Reshaping a helical minibinder for the bacterial phosphocarrier protein HPr

The target, an HPr family protein: MGPDHLDGRPAALCTSEREHSRGGDEFMAVRTAKISDPVGLHLRAASRIVQVAKRYDSEIQISYDGIQTNAKSILGLASLRARHLAPVEISAEGPDETDALDALVNLIERELGEEA

The starting design, a 77-residue minibinder: DDDDDDDYEILEEFAKDPDNAEDLDEFLEEYIDDDDDYDEISDEAYNRLYKKLKKKGVDDDKIKKIIKALIKLIKNN

Backbone model:
């Protein structure tokens, strides 16, 4: 009687809990974008962001330096005082959250600076 | 100038209420959509915002401070 020796490797017995969600069935998405406007996030840049954000049904927020505001608020965005190249976090939760993030990241990183 | 920080603070505190934030944004949108000179604020826009804030029970002096801060923000941006 010759047994097959498939000495399995010893089990990796510690399973670490998952503290971090990695895509799949999330209802909220987050992206980072750098302000391309050479003056920064002033009133006209904020207005353009609001105009795009209002096209989407999702709840959208932008954060900078520990301050979070509604991406559909001109005053809120201008109050962040984000400068040129400042990294801002954009989060969206809703039926079109992915499309909203794509549009806002493109606007913030590319279109605000295209005047040049 | 650093004086803009005080103007932002009064507006930020007032705008923590979403209803207040909407009222302020309506005022700002009238002047941002127009790429022209922002030196003159129409009497209609001023009175519209004033009446909205007064209906909410905001004191007249505070309303005037809020509107002045918005106008200063528009002129500086």
């Amino acid at each position: 009687m010759g047994p097959d020796h498939l000495d399995g490797r010893p089990a990796a017995l510690c399973t670490s809990e998952r503290e971090h969600s990695r895509g799949g069935d999330e209802f909220m998405a987050v992206r980072t974008a750098k302000i391309s406007d050479p003056v920064g996030l002033h009133l006209r840049a904020a207005s353009r962001i609001v105009q795009v954000a209002k096209r989407y049904d999702s709840e959208i927020q932008i954060s900078y330096d520990g301050i979070q505001t509604n991406a559909k608020s001109i005053l809120g965005l201008a109050s962040l005082r984000a400068r040129h190249l400042a990294p801002v976090e954009i989060s969206a939760e809703g039926p079109d959250e992915t499309d909203a993030l794509d549009a806002l990241v493109n606007l913030i990183e590319r279109e605000l600076g295209e005047e040049a | 100038d650093d004086d803009d920080d005080d103007d932002y603070e009064i507006l930020e505190e007032f705008a923590k209420d979403p209803d207040n934030a909407e009222d302020l944004d309506e005022f700002l949108e009238e002047y941002i959509d127009d790429d022209d000179d922002y030196d003159e604020i129409s009497d209609e826009a001023y009175n519209r915002l004033y009446k909205k804030l007064k209906k909410k029970g905001v004191d007249d002096d505070k309303i005037k401070k809020i509107i002045k801060a918005l106008i200063k923000l528009i002129k500086n941006n």

The site combines helical target residues, including L43, R44, S47, I74, L75 and S79, with the loop residues H42, S73 and R81. All structures and binding effects here are computed, not measured.

Initially, the binder's first helix sets Y8 and E12 against target S79 and L11 against target L75. On its second helix, D25 hydrogen bonds to the backbone of target I74 and L75, L28 touches target L75, and I32 lies across target L43, R44, S47 and I74. Binder D5, E29 and D35 form salt bridges with target R81, K54 and R44, respectively. Every substitution is in the binder, and each mutant is compared with the working design, the best so far.

Swap in E12D + D35E and the binder is predicted to bind much like the starting design. The shorter D12 gives up the hydrogen bond and packing with target S79, while E35, in a loop, only grazes target R44. Binder N77 picks up target H42. The lost polar contacts may be worth little, and the working design stays unchanged.

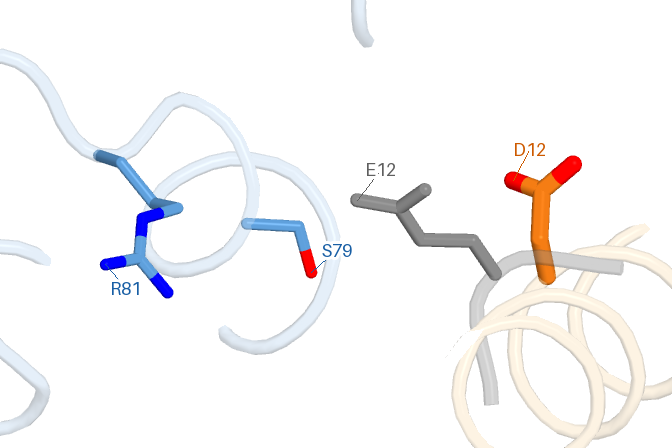
E12D near target S79 and R81, with the old side chain gray, the new one orange and target residues blue. The close-ups each come from a single predicted structure, whose polar contacts are dashed; the description keeps to bonds found in a majority of the models.

The predicted outcome of Y8S + D25T for engagement of the target is a loss. Serine removes the ring that rested on target S79, and threonine removes the carboxylate that met the backbone of target I74 and L75. The mutant cannot be placed reliably on the target, and either change could be responsible.

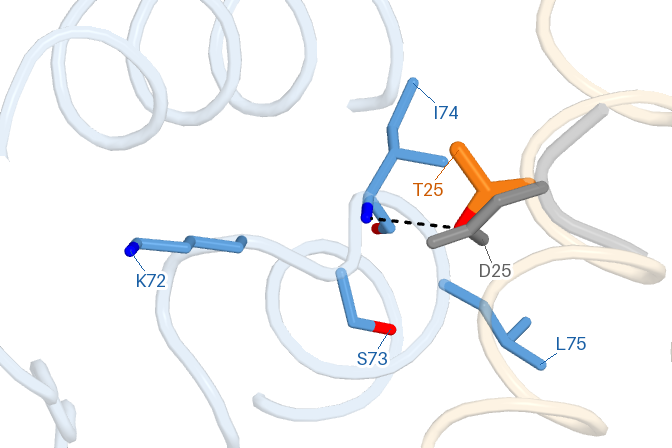
D25T with target K72, S73, I74 and L75.

Computed for L28M + E29K: weaker binding to the target. On the second helix, a more flexible side chain replaces the leucine against target L75, and a positive charge replaces the glutamate paired with target K54. Both are plausible costs, but the modelled pose is too uncertain to tell them apart.

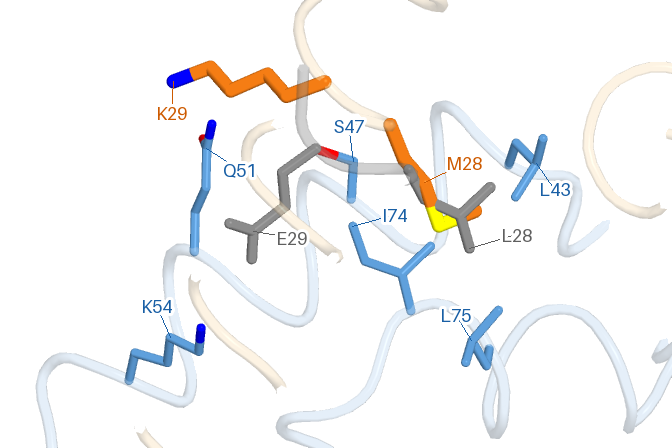
L28M + E29K with target L43, S47, Q51, K54, I74 and L75.

In the presence of D7Y + Y8I + N77Q, predicted binding appears enhanced. Y7 brushes target R81, where D7 had no lasting contact, and I8 lightly touches target S79 and R81. At the C-terminus, the longer Q77 keeps the packing on target L43, adds a hydrogen bond to its backbone and reaches target H42. That extra reach may help, though no substitution can be credited alone. This mutant becomes the working design.

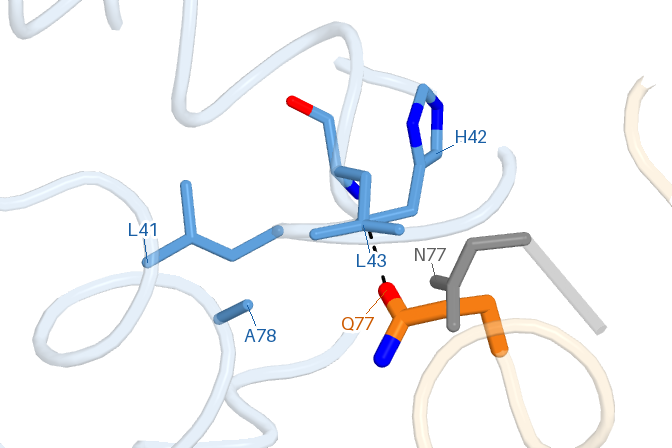
N77Q with target L41, H42, L43 and A78.

What happens to predicted binding with E12L is that it goes up. In the working design, E12 of the first helix only skims target S79, whereas leucine settles against both S79 and L75. A nonpolar side chain probably covers the target's leucine better than a carboxylate, which is costly to take out of water. E12L is carried forward.

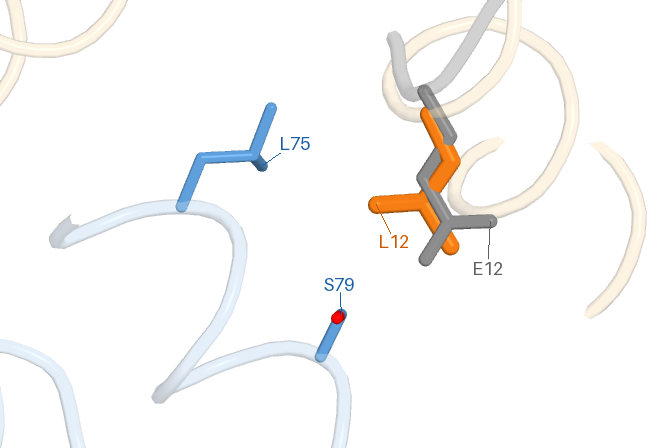
E12L with target L75 and S79.

Swap in L24F and the model gives a weaker binder. L24, on the second helix, is just within reach of target L75, and phenylalanine packs against it more fully. The contacts do not explain the loss, although the ring might crowd the binder's own helices. L24 stays.

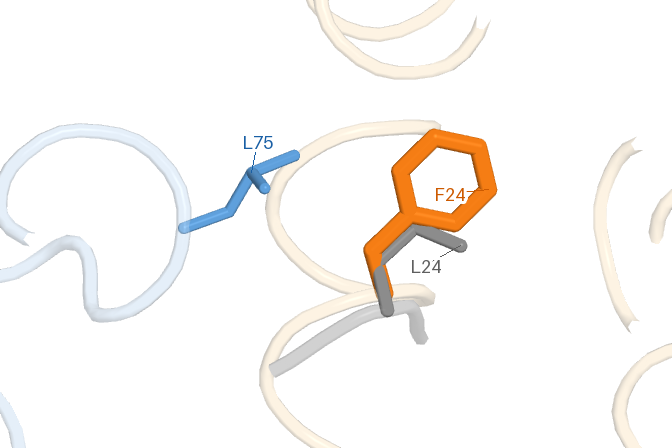
L24F with target L75.

For I8Q, the predicted outcome is a large loss. Isoleucine rests on target R81. Glutamine keeps that contact and adds hydrogen bonds to R81 and to the backbone of target S79 and L80. Elsewhere, binder L12 and L24 gain packing, but binder L28 loses target I74. The new bonds may not repay the cost of stripping water from the amide, or may pull the binder off a better seat. I8 is retained.

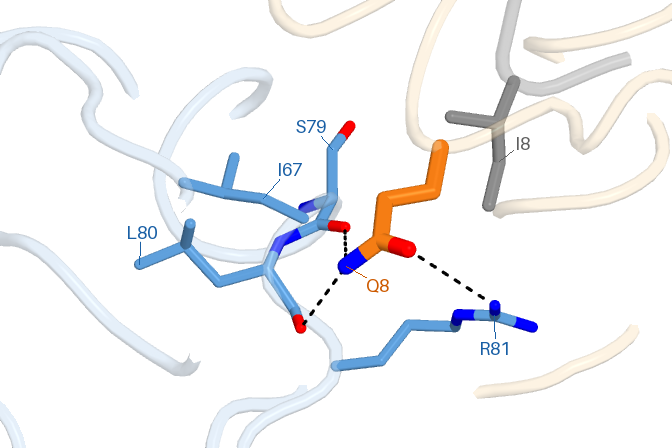
I8Q with target I67, S79, L80 and R81.

Computed for E29K: essentially unaltered binding to the target. By now E29 lies against target I74 without its original salt bridge, and lysine makes a lighter contact there. Charge seems to matter little at this position. That casts suspicion on L28M in the earlier pairing, although the background has since changed. The working design keeps E29.

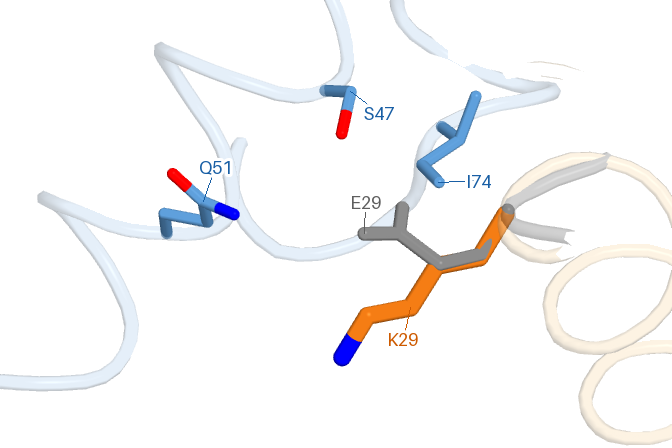
E29K with target S47, Q51 and I74.

With D4S + L28M + Y31H, predicted binding appears greatly diminished. Position 4 has no steady contact before or after. L28 now spans target L43, I74 and L75, and methionine lets go of L43. So does histidine in place of Y31. Uncovering this target leucine from both positions is a likely cause, and the mutant is dropped.

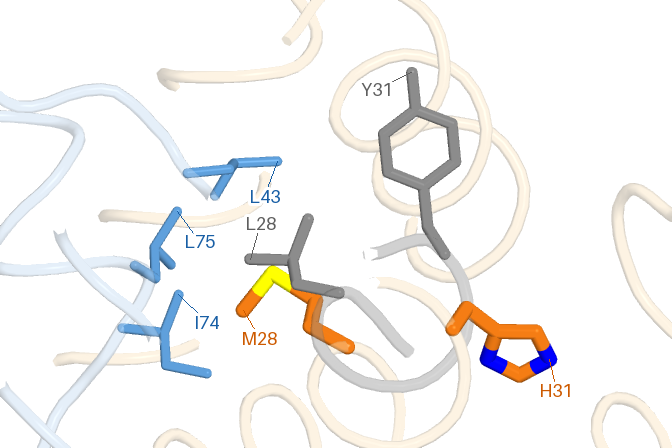
L28M + Y31H with target L43, I74 and L75.

With I8Y + L12D + D25Y, predicted binding goes down sharply. No trustworthy pose emerges, so only the old contacts offer clues. Position 8 trades the isoleucine on target R81 for a ring, position 12 takes a charge where leucine covered target L75, and a bulky tyrosine replaces the aspartate bonded to the target's backbone. Their shares of the loss are unknown.

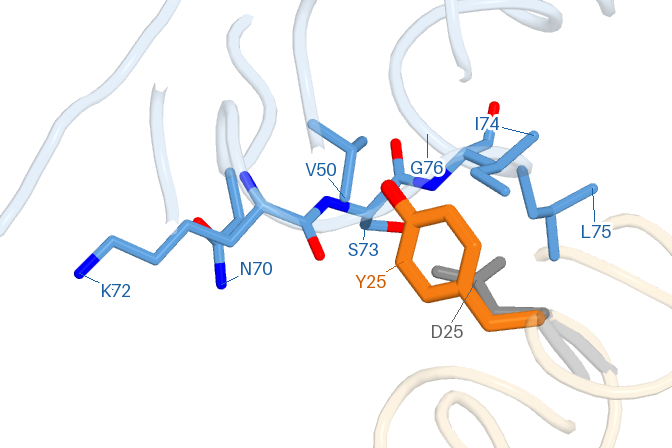
D25Y laid onto the earlier design's pose, with target V50, N70, K72, S73, I74, L75 and G76.

Swap in L73E and the binder is expected to end up weaker. Binder L73, on the fourth helix, lies against target L43. Glutamate keeps that contact and adds a salt bridge to target R81, which apparently does not compensate for putting a charge beside a hydrophobic residue. The leucine is kept.

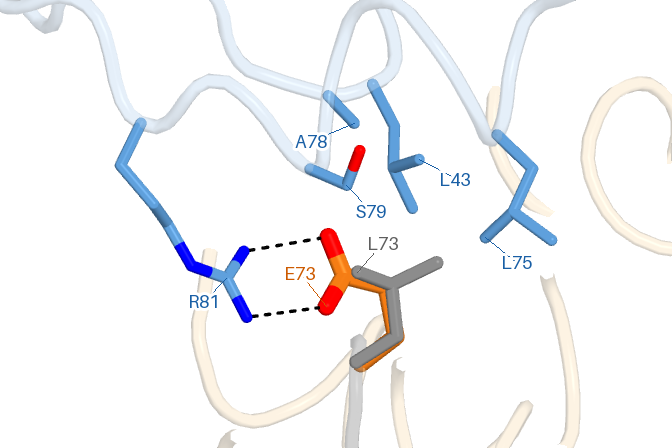
L73E with target L43, L75, A78, S79 and R81, the old binder laid onto the new pose.

The outcome of Y7M + D25F + L28Y for modelled engagement is a heavy loss. Methionine cannot make the hydrogen bond that Y7 now has with target R81, phenylalanine cannot bond to the target's backbone as D25 does, and tyrosine brings extra bulk where L28 fits among target L43, I74 and L75. The pose is unreliable, so these remain possible reasons only.

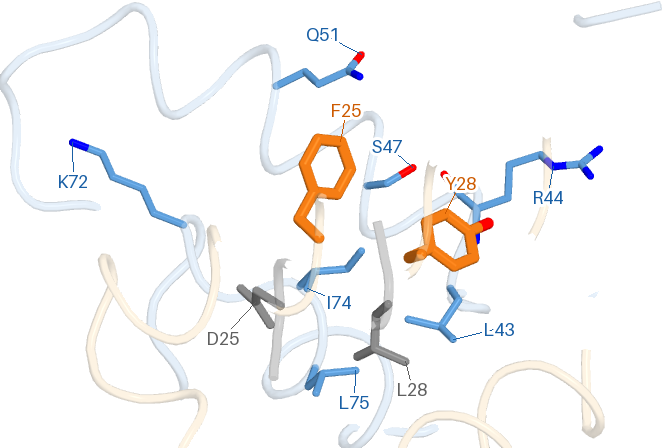
D25F + L28Y with target L43, R44, S47, Q51, K72, I74 and L75.

Computed for L12F + E29T: a weaker hold on the target. F12 keeps target S79 but exchanges L75 for R81, and T29 only grazes target I74. Binder A15, L24 and L70 gain contact with target L75, while Q77 loses its backbone hydrogen bond, suggesting a shifted pose. Since position 29 tolerated lysine, the ring is the likelier cause, though it is not tested alone.

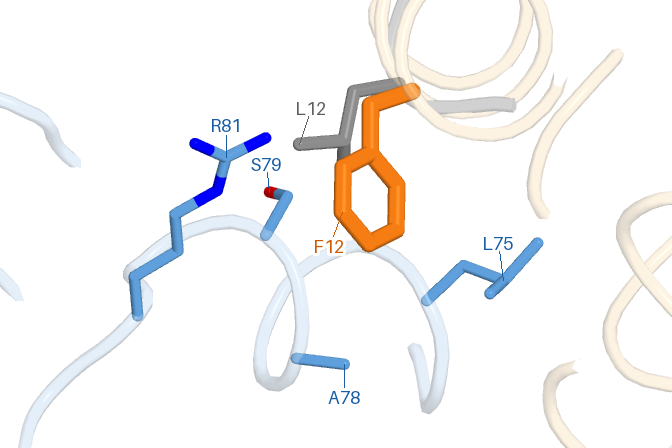
L12F with target L75, A78, S79 and R81, the old binder laid onto the new pose.

In the presence of D5T + L28T, computed binding appears much diminished. T5 loses the salt bridge to target R81. The small, polar T28 holds target L43 but falls short of I74 and L75, and binder L11 also leaves L75, though L24 gains it. Both the charge pair and the thinner hydrophobic packing could contribute. Neither substitution is kept.

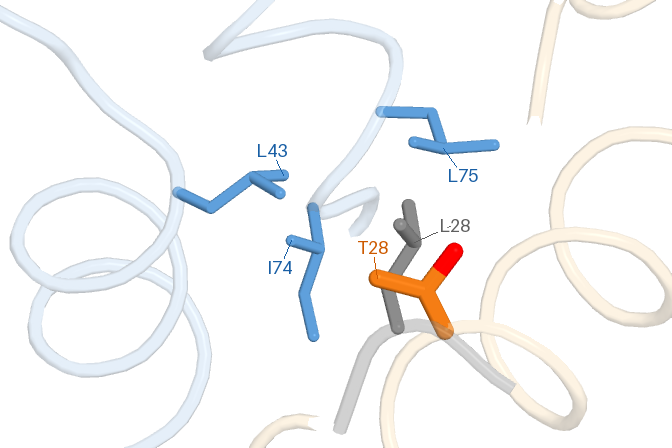
L28T with target L43, I74 and L75.

With L12N + Q77W, predicted binding falls steeply. N12 replaces packing on target L75 and S79 with a hydrogen bond to S79. W77 spreads over target L41, H42, L43, A46, I74, L77 and A78, and its backbone hydrogen bond moves from L43 to L41. This broad contact does not rescue the mutant. Losing L12 may outweigh it, or the tryptophan may itself fit poorly.

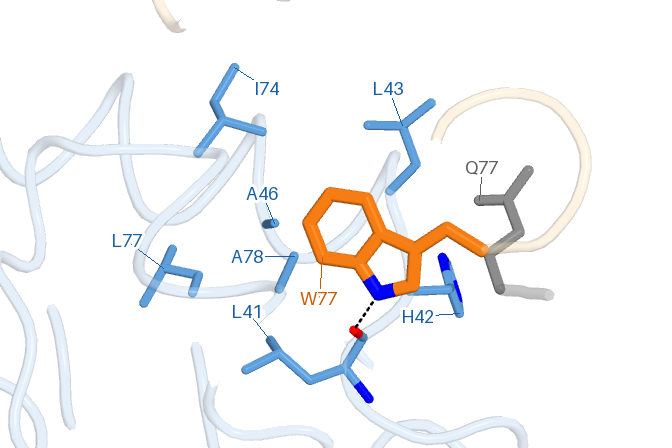
Q77W with target L41, H42, L43, A46, I74, L77 and A78.

Swap in Y7F + L12I and the prediction is a far weaker binder. Lacking the hydroxyl, F7 loses the hydrogen bond to target R81. I12 keeps target S79 but misses L75, and binder Q77 loses its bond to the backbone of target L43. Isoleucine branches closer to the backbone than leucine does, so shape may matter as much as hydrophobicity, though Y7F could share the blame.

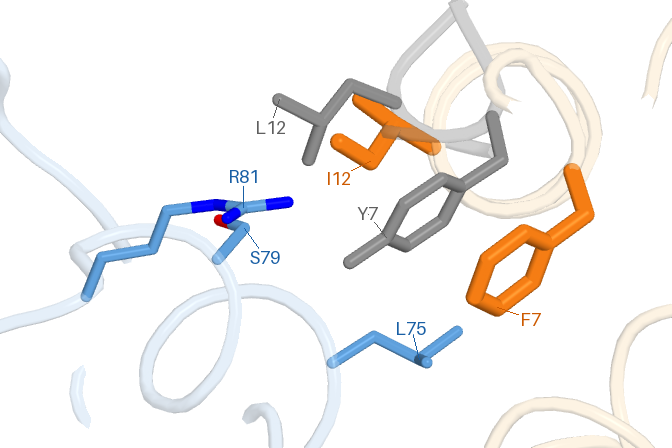
Y7F + L12I with target L75, S79 and R81.

The predicted outcome of A21L + I32V is an improvement. Both lie on the second helix. L21 reaches target L75, with which alanine had no steady contact, while the smaller V32 keeps target L43 and S47 and releases R44. Binder L24 also packs against target L75, and D25 gains a hydrogen bond to target S73. The helix may sit more snugly, but the substitutions are not separated. Both are carried forward.

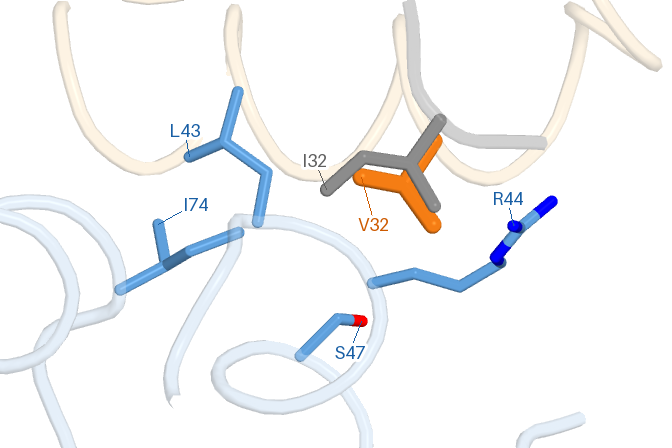
I32V with target L43, R44, S47 and I74.

The best design overall carries D7Y + Y8I + E12L + A21L + I32V + N77Q and is predicted to bind far better than the start, with a confidently modelled interface.

Its sequence: DDDDDDYIEILLEFAKDPDNLEDLDEFLEEYVDDDDDYDEISDEAYNRLYKKLKKKGVDDDKIKKIIKALIKLIKNQ

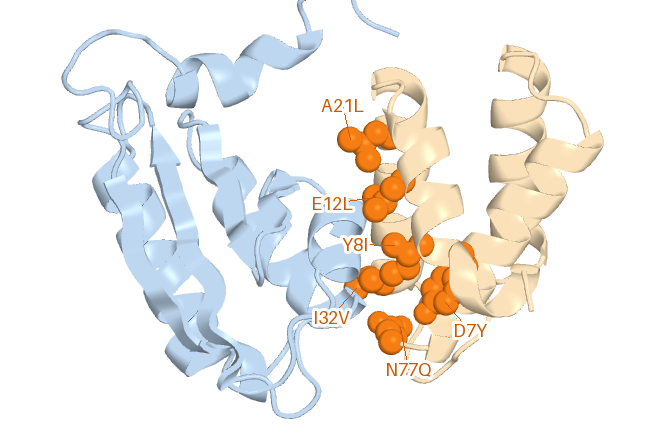
The whole final complex, with the target pale blue, the binder pale orange and side chains that differ from the start as orange spheres.

The predictions favor well-fitted nonpolar cover over target L43, I74 and L75. Binder L28 spans this patch, and every mutant replacing it fares worse, though always alongside other substitutions. Binder L11, L21 and L24 surround target L75, while binder Y31, V32, I74 and Q77 meet target L43. Toward target S79 and R81, the preference is for isoleucine at binder position 8 and leucine at 12, even though L12 retains only its S79 contact in the final model.

The polar side chain that looks most worth preserving is binder D25, bonded to target S73 and the backbone of I74 and L75, although it too is never replaced alone. Binder position 29 tolerates either charge. Y7 is inherited from a favorable mutant but has no steady contact in the final complex.

The predictions argue against extra bulk at binder position 24, charge at 73 and glutamine at 8, and less directly against rings at 12, 25 and 28. Added hydrogen bonds, salt bridges or contact area can all accompany weaker predicted binding, so the better guide is how well aliphatic side chains fit the target's hydrophobic patch.